The starting design is a 90-residue helical minibinder set against a DDE domain-containing protein.

Target: MANKLSNEKRAQILSVLCEGMGINAATRITGVSKNTVLKLLADAGEACAKYQDEAMRNLTCKRVECDEIWSFVGMKQKNVPEELEGILGYGDVYTWTAIDADTKLIPCWHVGTRDLASAKAFISDMASRLANRVQLTTDGHKAYLEAVEEAFGANVDFAQLIKIYGTLGQSTNDARRYSPSEFTGSEKRVITGNPDIEKISTSYVERQNLTMRMHMRRFTRLTNAFSKKLENHMHAISLYFMFYNFCKIHKSLRVTPAMEAGVSKTLWEISDIVALIPEEVPKKRGSYKKKL

Starting design: MDEETREEMELLAYDLSKLIGDVFRDGDELKAAFLYFEAKYLEIVRGDPLIRKFVRKAREVADARGDLDDEDYEELEDLLEEIYEKFLAQ

This is the structural model for those sequences.
């Protein structure tokens, strides 16, 4: 005798979450318990991740930007007790994100750390989704060098946009090579192939990552105990990107990113996300535990 | 706010968010990052007391300690959220 939320109530809850209002606001507005909201978030997040994994295939992207952004999920790495070292969610957590600079589609993401293994998992996954040779721009994180070489080899036009802070890379010899008014800034560094120098940029992925970070911060600060913070964070990300790609009309495109990229033929509504959630079938009592 | 100005504010807020979240080796590295930020966004920093408050707090921490502790991170995160709400949440 489990009480099932109506599809209308599920859509109401998910709409509040997709607008970035957080878990406590969702409980207040919709009248359902916090545990009910978190259960729905988990079910929707899993369904959104599965659907997007299957839909984001054979993509004809031309220009892809990648970035990784820090999230405070539990604690800073320097504050992790020895007994919790190596457990994802205790310490620094990064979200790796790709965006198609032309369609604004976010075809994939990866939640991990900032290490080479995370870079390889992310870049390998992204490469597996592409049908075309792309121009790829990343920031200056060195892990991209090996990850991109392993996944693409020479079949990519790859550059890094490296920000050069004054004293971070400074030498007095470098200062002598520039005019007194010349400011150190960013360097476009071609790594592989022949990227179009004028289109080497990470601005689209950076602006999108800001929006995601501000959206996710409200979930992180308002979710339950530390043991579920990472799981809920990952589900919230999956739901957020589903909404962004399929439901949100992008102002400059006048369609959704998924429509512009040819991944969807229609504008999705939140009710379509609800429809992805598998229906639970009531089980007969004792059928699995006593008969076997 | 027009589209070009909004895009610049988005990148400004992104750059602030990286300064909070990135691991800097010492206070000199953090201080250099804030000087770069101030040079890049000079007119906006001069014109907005909230952004100046963020930059002042971050620089004080860098000058005194060499990195951000949890309380400093939380204060800077709250200021970043205020900046976001003021310029970008509309």
């Amino acid at each position: 005798m489990a009480n099932k939320l109506s599809n209308e109530k599920r859509a109401q809850i998910l709409s509040v979450l997709c607008e970035g209002m957080g878990i406590n606001a969702a409980t207040r507005i919709t009248g359902v318990s916090k545990n009910t909201v978190l259960k729905l978030l988990a079910d929707a997040g899993e369904a959104c991740a599965k659907y997007q994994d299957e839909a984001m295939r054979n993509l004809t992207c031309k220009r892809v930007e990648c970035d990784e952004i820090w999230s405070f999920v539990g604690m800073k790495q320097k504050n992790v007790p020895e007994e919790l070292e190596g457990i994802l969610g205790y310490g620094d957590v990064y979200t790796w994100t790709a965006i198609d600079a032309d369609t604004k589609l976010i075809p994939c993401w990866h939640v991990g750390t900032r290490d080479l293994a995370s870079a390889k998992a992310f870049i390998s996954d992204m490469a597996s989704r592409l049908a075309n040779r792309v121009q790829l721009t990343t920031d200056g994180h060195k892990a991209y060098l090996e990850a991109v070489e392993e996944a693409f080899g020479a079949n990519v036009d790859f550059a890094q946009l490296i920000k050069i802070y004054g004293t971070l890379g400074q030498s007095t010899n470098d200062a002598r090579r520039y005019s007194p008014s010349e400011f150190t800034g960013s360097e476009k560094r071609v790594i592989t192939g022949n990227p179009d120098i004028e289109k080497i940029s990470t601005s689209y992925v950076e602006r999108q990552n800001l929006t995601m970070r501000m959206h996710m911060r409200r979930f992180t600060r308002l979710t339950n105990a530390f043991s579920k913070k990472l799981e809920n964070h990952m589900h919230a990300i999956s739901l957020y990107f589903m909404f962004y790609n399929f439901c949100k009309i992008h102002k400059s495109l006048r369609v959704t990113p998924a429509m512009e990229a040819g991944v969807s033929k229609t504008l999705w509504e939140i009710s379509d996300i609800v429809a992805l959630i598998p229906e639970e079938v009531p089980k007969k009592r004792g059928s699995y535990k006593k008969k076997l | 706010m027009d589209e070009e100005t909004r895009e610049e504010m988005e990148l400004l807020a992104y750059d602030l968010s990286k300064l909070i979240g990135d691991v800097f080796r010492d206070g000199d590295e953090l201080k250099a990052a804030f000087l770069y930020f101030e040079a890049k966004y000079l007119e906006i920093v001069r014109g907005d007391p909230l952004i100046r408050k963020f930059v002042r707090k971050a620089r004080e921490v860098a000058d005194a300690r060499g990195d951000l502790d949890d309380e400093d991170y939380e204060e800077l995160e709250d200021l970043l959220e205020e900046i976001y709400e003021k310029f970008l949440a509309q």

Binder helix 1 lies across target Arg207, Leu210 and Arg213. Helix 4 turns acidic side chains toward target Arg217, Arg218 and Arg221, while helix 2 reaches target Tyr165 and Phe183. Nothing here is measured in a lab: every structure and every effect is a computed prediction.

## Design 1: Y14R

Any binding penalty from Y14R?

Prediction: Yes, a modelled penalty. In helix 1, Tyr14 hydrogen-bonds to target Asp67 and rests against Ile69, Glu206 and Leu210. Arginine trades most of this for a salt bridge to target Glu206, sits near the similarly charged Lys163, and shifts the pose. The site seems to prefer an aromatic ring. The starting design remains the running best.

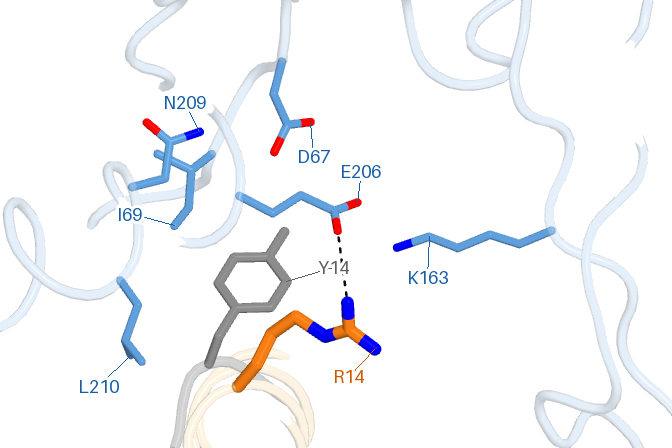
Y14R near target Asp67, Ile69, Lys163 and Glu206, with the old side chain gray, the new one orange and target residues blue. Only one of the repeated predictions is pictured each time, with dashes for its possible hydrogen bonds; the text goes by what most predictions agree on, which may be fewer bonds.

## Design 2: G21E

Does G21E cost us anything in binding to the target?

Prediction: No, it gains predicted binding. Gly21 in helix 1 only grazes the target, whereas glutamate reaches target Trp70 and Tyr94 and hydrogen-bonds to the latter. Binder Arg25 also gains a salt bridge to target Asp92. Filling the gap with a polar side chain probably helps. This design becomes the running best.

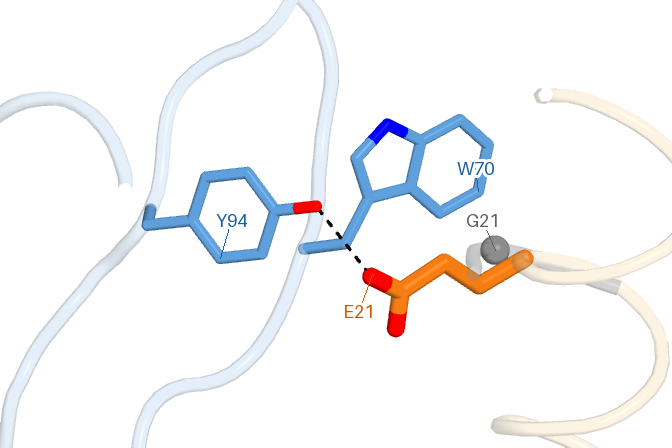
G21E beside target Trp70 and Tyr94.

## Design 3: V23P+E29K

What's V23P+E29K likely to do to binding?

Prediction: Likely diminish it. Position 29 in helix 2 goes from brushing target Tyr165 to lying against it, but the pose moves and binder Glu21 loses its hydrogen bond to target Tyr94. Position 23 gains only faint contacts, and proline there may distort helix 1.

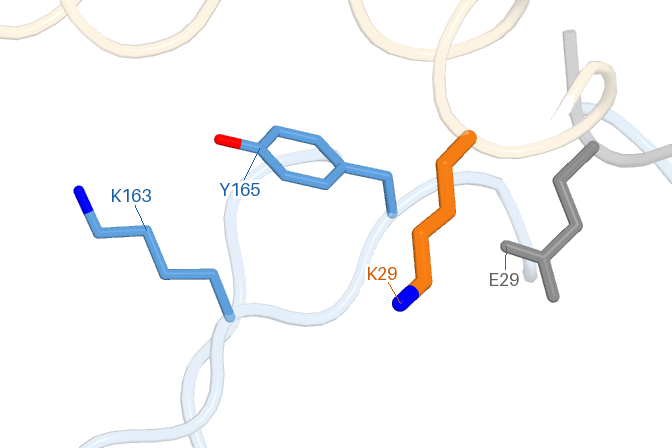
E29K near target Lys163 and Tyr165, with the old binder laid onto the new pose.

## Design 4: E7R+E10K

Any binding penalty from E7R+E10K?

Prediction: Yes, a large one is expected. Both helix 1 glutamates form salt bridges with target Arg207, so two positive replacements plausibly turn attraction into repulsion. The variant cannot be placed reliably, leaving its contacts unknown.

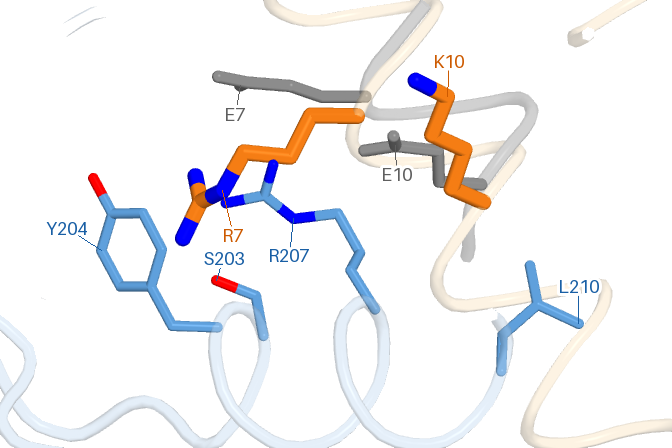
E7R+E10K near target Arg207, with the variant laid onto the earlier design's pose.

## Design 5: L35R

Does L35R cost us any binding?

Prediction: Yes, computed binding drops. Neither side chain at this helix 2 position holds a lasting contact with the target. Neighbouring binder Tyr36 loses its grip on target Gly185, but the contacts do not show why.

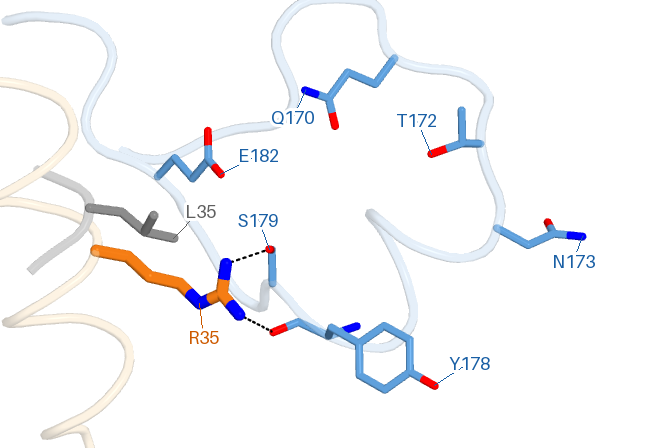
L35R with target Thr172, Tyr178 and Glu182.

## Design 6: V23P+A32I

What's V23P+A32I likely to do to binding?

Prediction: Likely diminish it sharply. Pro23 meets target Trp70, where valine has no lasting contact, and Ile32 in helix 2 touches target Thr172 as well as Tyr165. However, binder Glu21 and Arg25 lose hydrogen bonds to target Tyr94. Proline lacks the backbone NH that a helix needs and may unsettle this stretch.

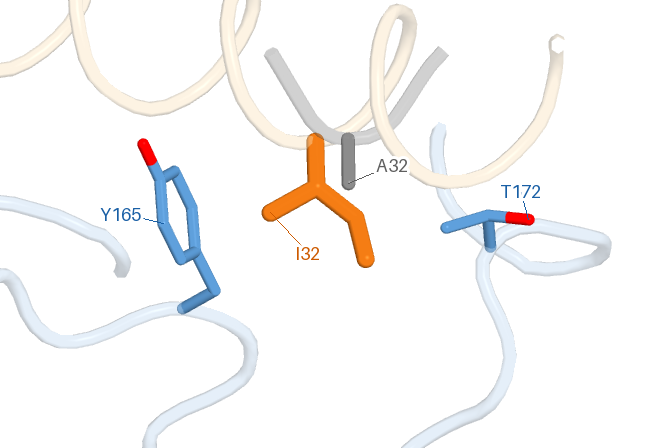
A32I beside target Tyr165 and Thr172.

## Design 7: A32I

Any binding penalty from A32I alone?

Prediction: Essentially none is predicted, and no bonus either. Isoleucine rests on target Tyr165 just as alanine does. This points to Pro23, alone or in combination, as the trouble in design 6. The running best still carries only G21E.

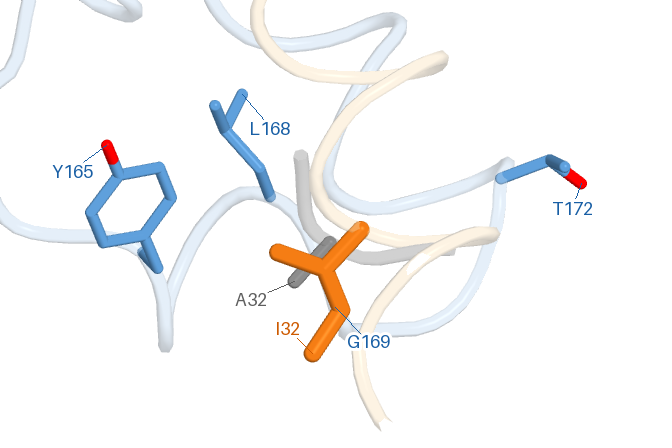
A32I with target Tyr165, Leu168 and Thr172.

## Design 8: D70E+L80T

Does D70E+L80T cost us anything in binding?

Prediction: Yes, much of the modelled binding is lost. In helix 4, position 70 swaps a salt bridge to target Lys76 for contact with Phe72. Thr80 still meets target Met214, though it is smaller and more polar than leucine. The binder shifts and its Glu7 leaves target Arg207. Either mutation could be responsible.

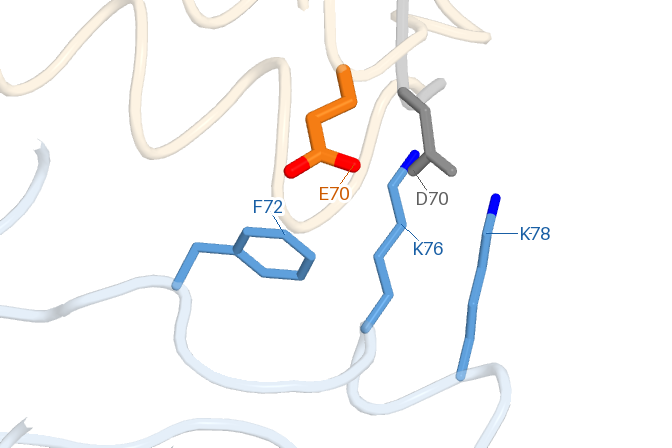
D70E near target Phe72, Lys76 and Lys78.

## Design 9: Y73W+E85P

What's Y73W+E85P likely to do to binding?

Prediction: Likely weaken it greatly. Trp73 keeps tyrosine's contacts with target Trp70 and Phe72, but Pro85 gives up the salt bridge to target Arg218, and the pose changes. The missing charge, proline strain in helix 4 or the larger ring could each contribute.

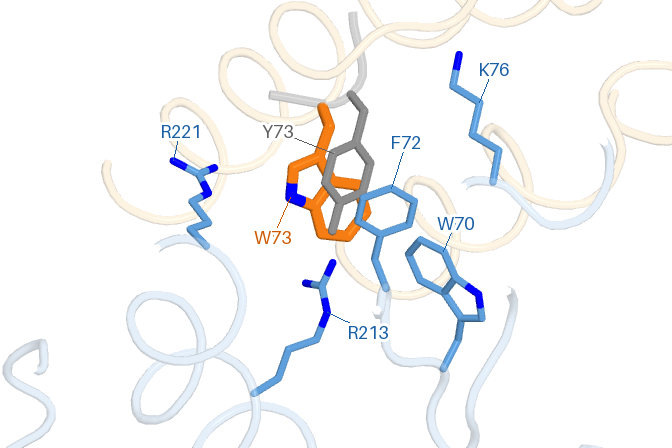
Y73W beside target Trp70 and Phe72.

## Design 10: Y84H+E85V

Any binding penalty from Y84H+E85V?

Prediction: Yes, a computed penalty. In helix 4, Tyr84 covers target Leu210 and Met214, while the smaller histidine reaches only Met214. Valine at 85 drops the salt bridge to target Arg218. Both losses may matter.

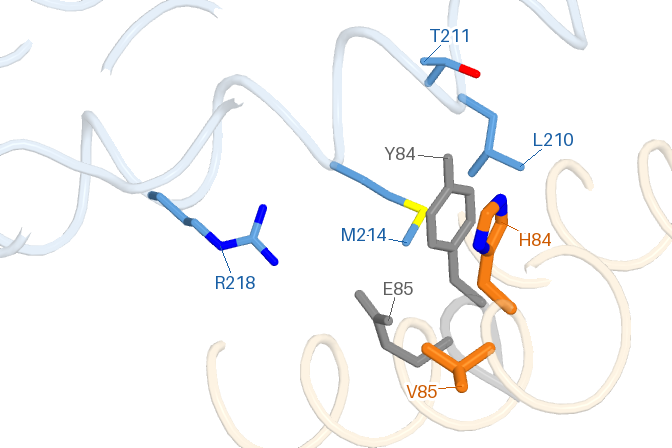
Y84H+E85V near target Leu210, Met214 and Arg218.

## Design 11: E21L

Does E21L cost us any binding to the target?

Prediction: Yes, predicted binding falls steeply. Leucine still touches target Trp70 but loses Tyr94, to which it cannot hydrogen-bond. Together with design 2, this suggests that position 21 benefits from glutamate's polar, charged tip and that bulk alone is not enough.

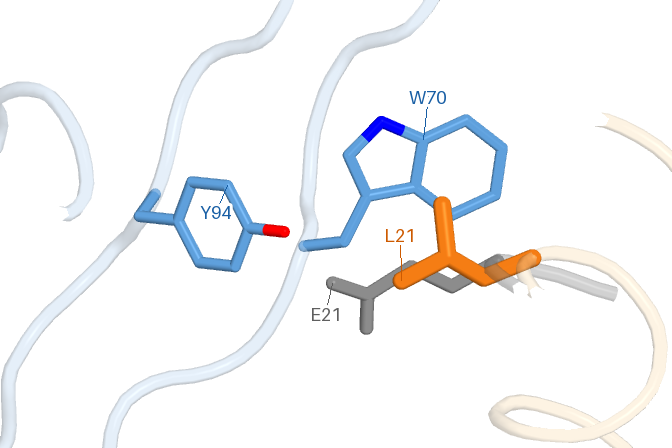
E21L beside target Trp70 and Tyr94.

## Design 12: E7Y+A13M

What's E7Y+A13M likely to do to binding?

Prediction: Likely reduce it. In helix 1, Tyr7 gains a hydrogen bond to target Ser203 and still lies against Arg207, but the salt bridge is gone. Met13 touches target Leu210, as alanine already does. The new bond may not repay the lost charge pairing, though methionine could share the blame.

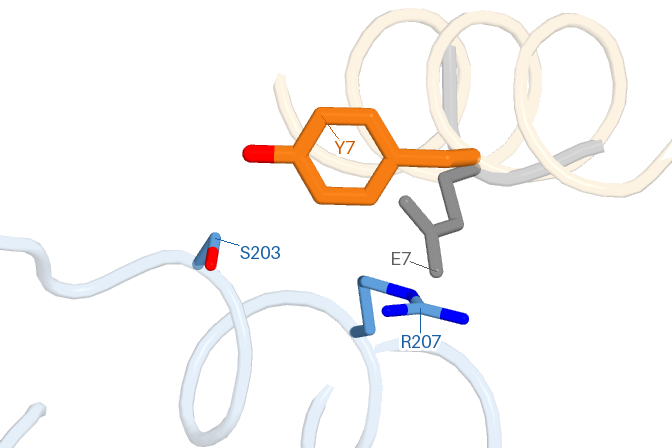
E7Y beside target Ser203 and Arg207.

## Design 13: E10Q+E77M

Any binding penalty from E10Q+E77M?

Prediction: None; it's a predicted bonus. Gln10 in helix 1 stays against target Arg207 and Met77 in helix 4 against target Arg217, both without their former salt bridges. The pose shifts, and binder Glu21 exchanges its hydrogen bond to target Tyr94 for a salbridge to target Arg213, previously paired with binder Glu77. Other binder acids still serve these arginines, which may make the two charges dispensable. Neither mutation can be credited alone, and both join G21E in the running best.

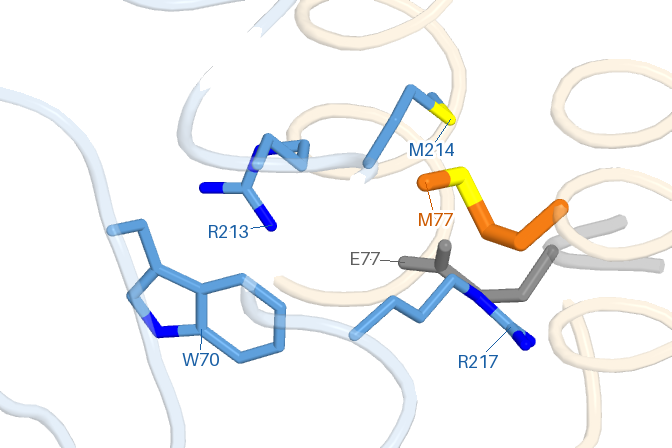
E77M near target Arg213, Met214 and Arg217.

## Design 14: F34L+D70E

Does F34L+D70E cost us anything in binding?

Prediction: Yes, binding is expected to fall. In the running best, Phe34 of helix 2 nestles against target Tyr165, Phe183 and Thr184, and leucine holds none of them. Glu70 still touches target Lys76 but lacks aspartate's salt bridge, and the binder moves. Either loss could explain the result.

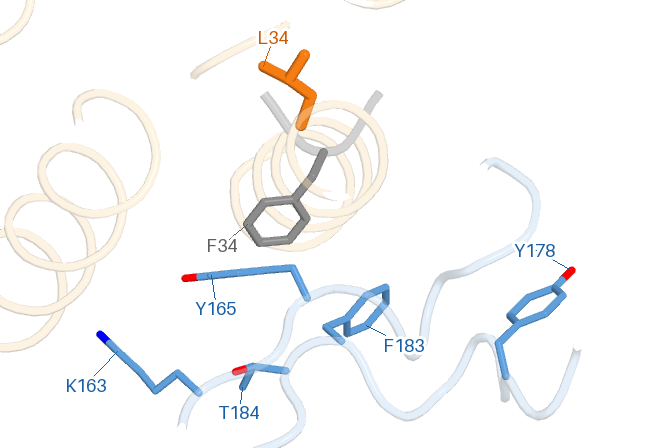
F34L near target Tyr165, Phe183 and Thr184.

## Design 15: F34V+Y73L

What's F34V+Y73L likely to do to binding?

Prediction: Likely diminish it severely. Valine also leaves the patch that binder Phe34 covers, while position 73 trades target Trp70 and Leu222 for Phe72. The pose shifts, and binder Leu11 parts from target Ser203 and Arg207. Smaller aliphatic side chains appear unable to stand in for this pair of rings, though their separate effects are unknown.

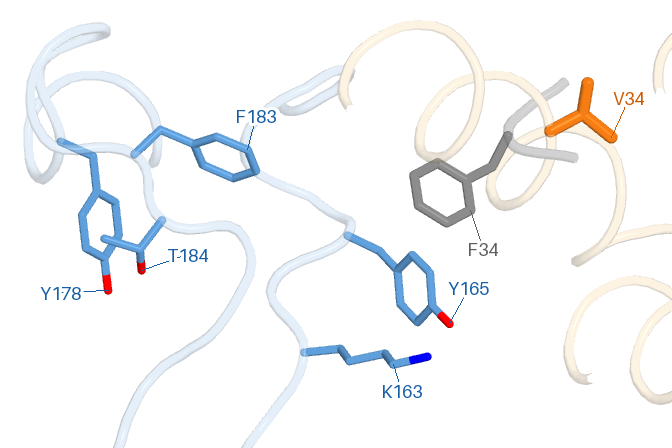
F34V near target Tyr165, Phe183 and Thr184.

## What this target wants

The overall best is design 13, carrying E10Q+G21E+E77M. It is predicted to bind far better than the starting design, with a confidently modelled interface.

Final design: MDEETREEMQLLAYDLSKLIEDVFRDGDELKAAFLYFEAKYLEIVRGDPLIRKFVRKAREVADARGDLDDEDYEELMDLLEEIYEKFLAQ

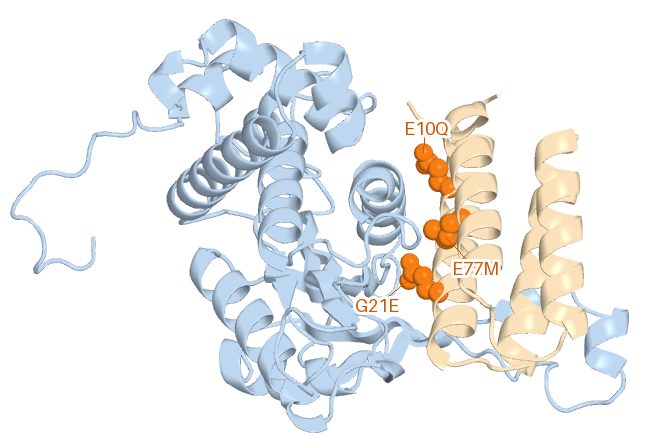
The whole final complex, with the target pale blue, the binder pale orange and the side chains of E10Q+G21E+E77M as orange spheres.

The predictions favor well-placed acids against this basic surface. Binder Glu7 pairs with target Arg207, Asp70 with target Lys76, and Glu85 with target Arg218. Binder Glu74, Asp78 and Glu81 add salt bridges but are never varied. The clearest single gain is glutamate at 21, beside target Trp70 and Arg213, where it outperforms glycine and leucine. Not every acid is needed, since neutral Gln10 and Met77 are favored as a pair.

The predictions also favor aromatic side chains: binder Tyr14 between target Asp67 and Leu210, Phe34 on target Tyr165 and Phe183, Tyr73 by target Trp70, and Tyr84, along with Leu80, over target Met214. Of these, only Tyr14 is tested alone.

They disfavor positive charge at binder position 14, at 35, or at 7 and 10 together. Designs that put proline in a helix, shrink the aromatic side chains or lengthen Asp70 to glutamate also fare worse, although that evidence comes from paired mutations.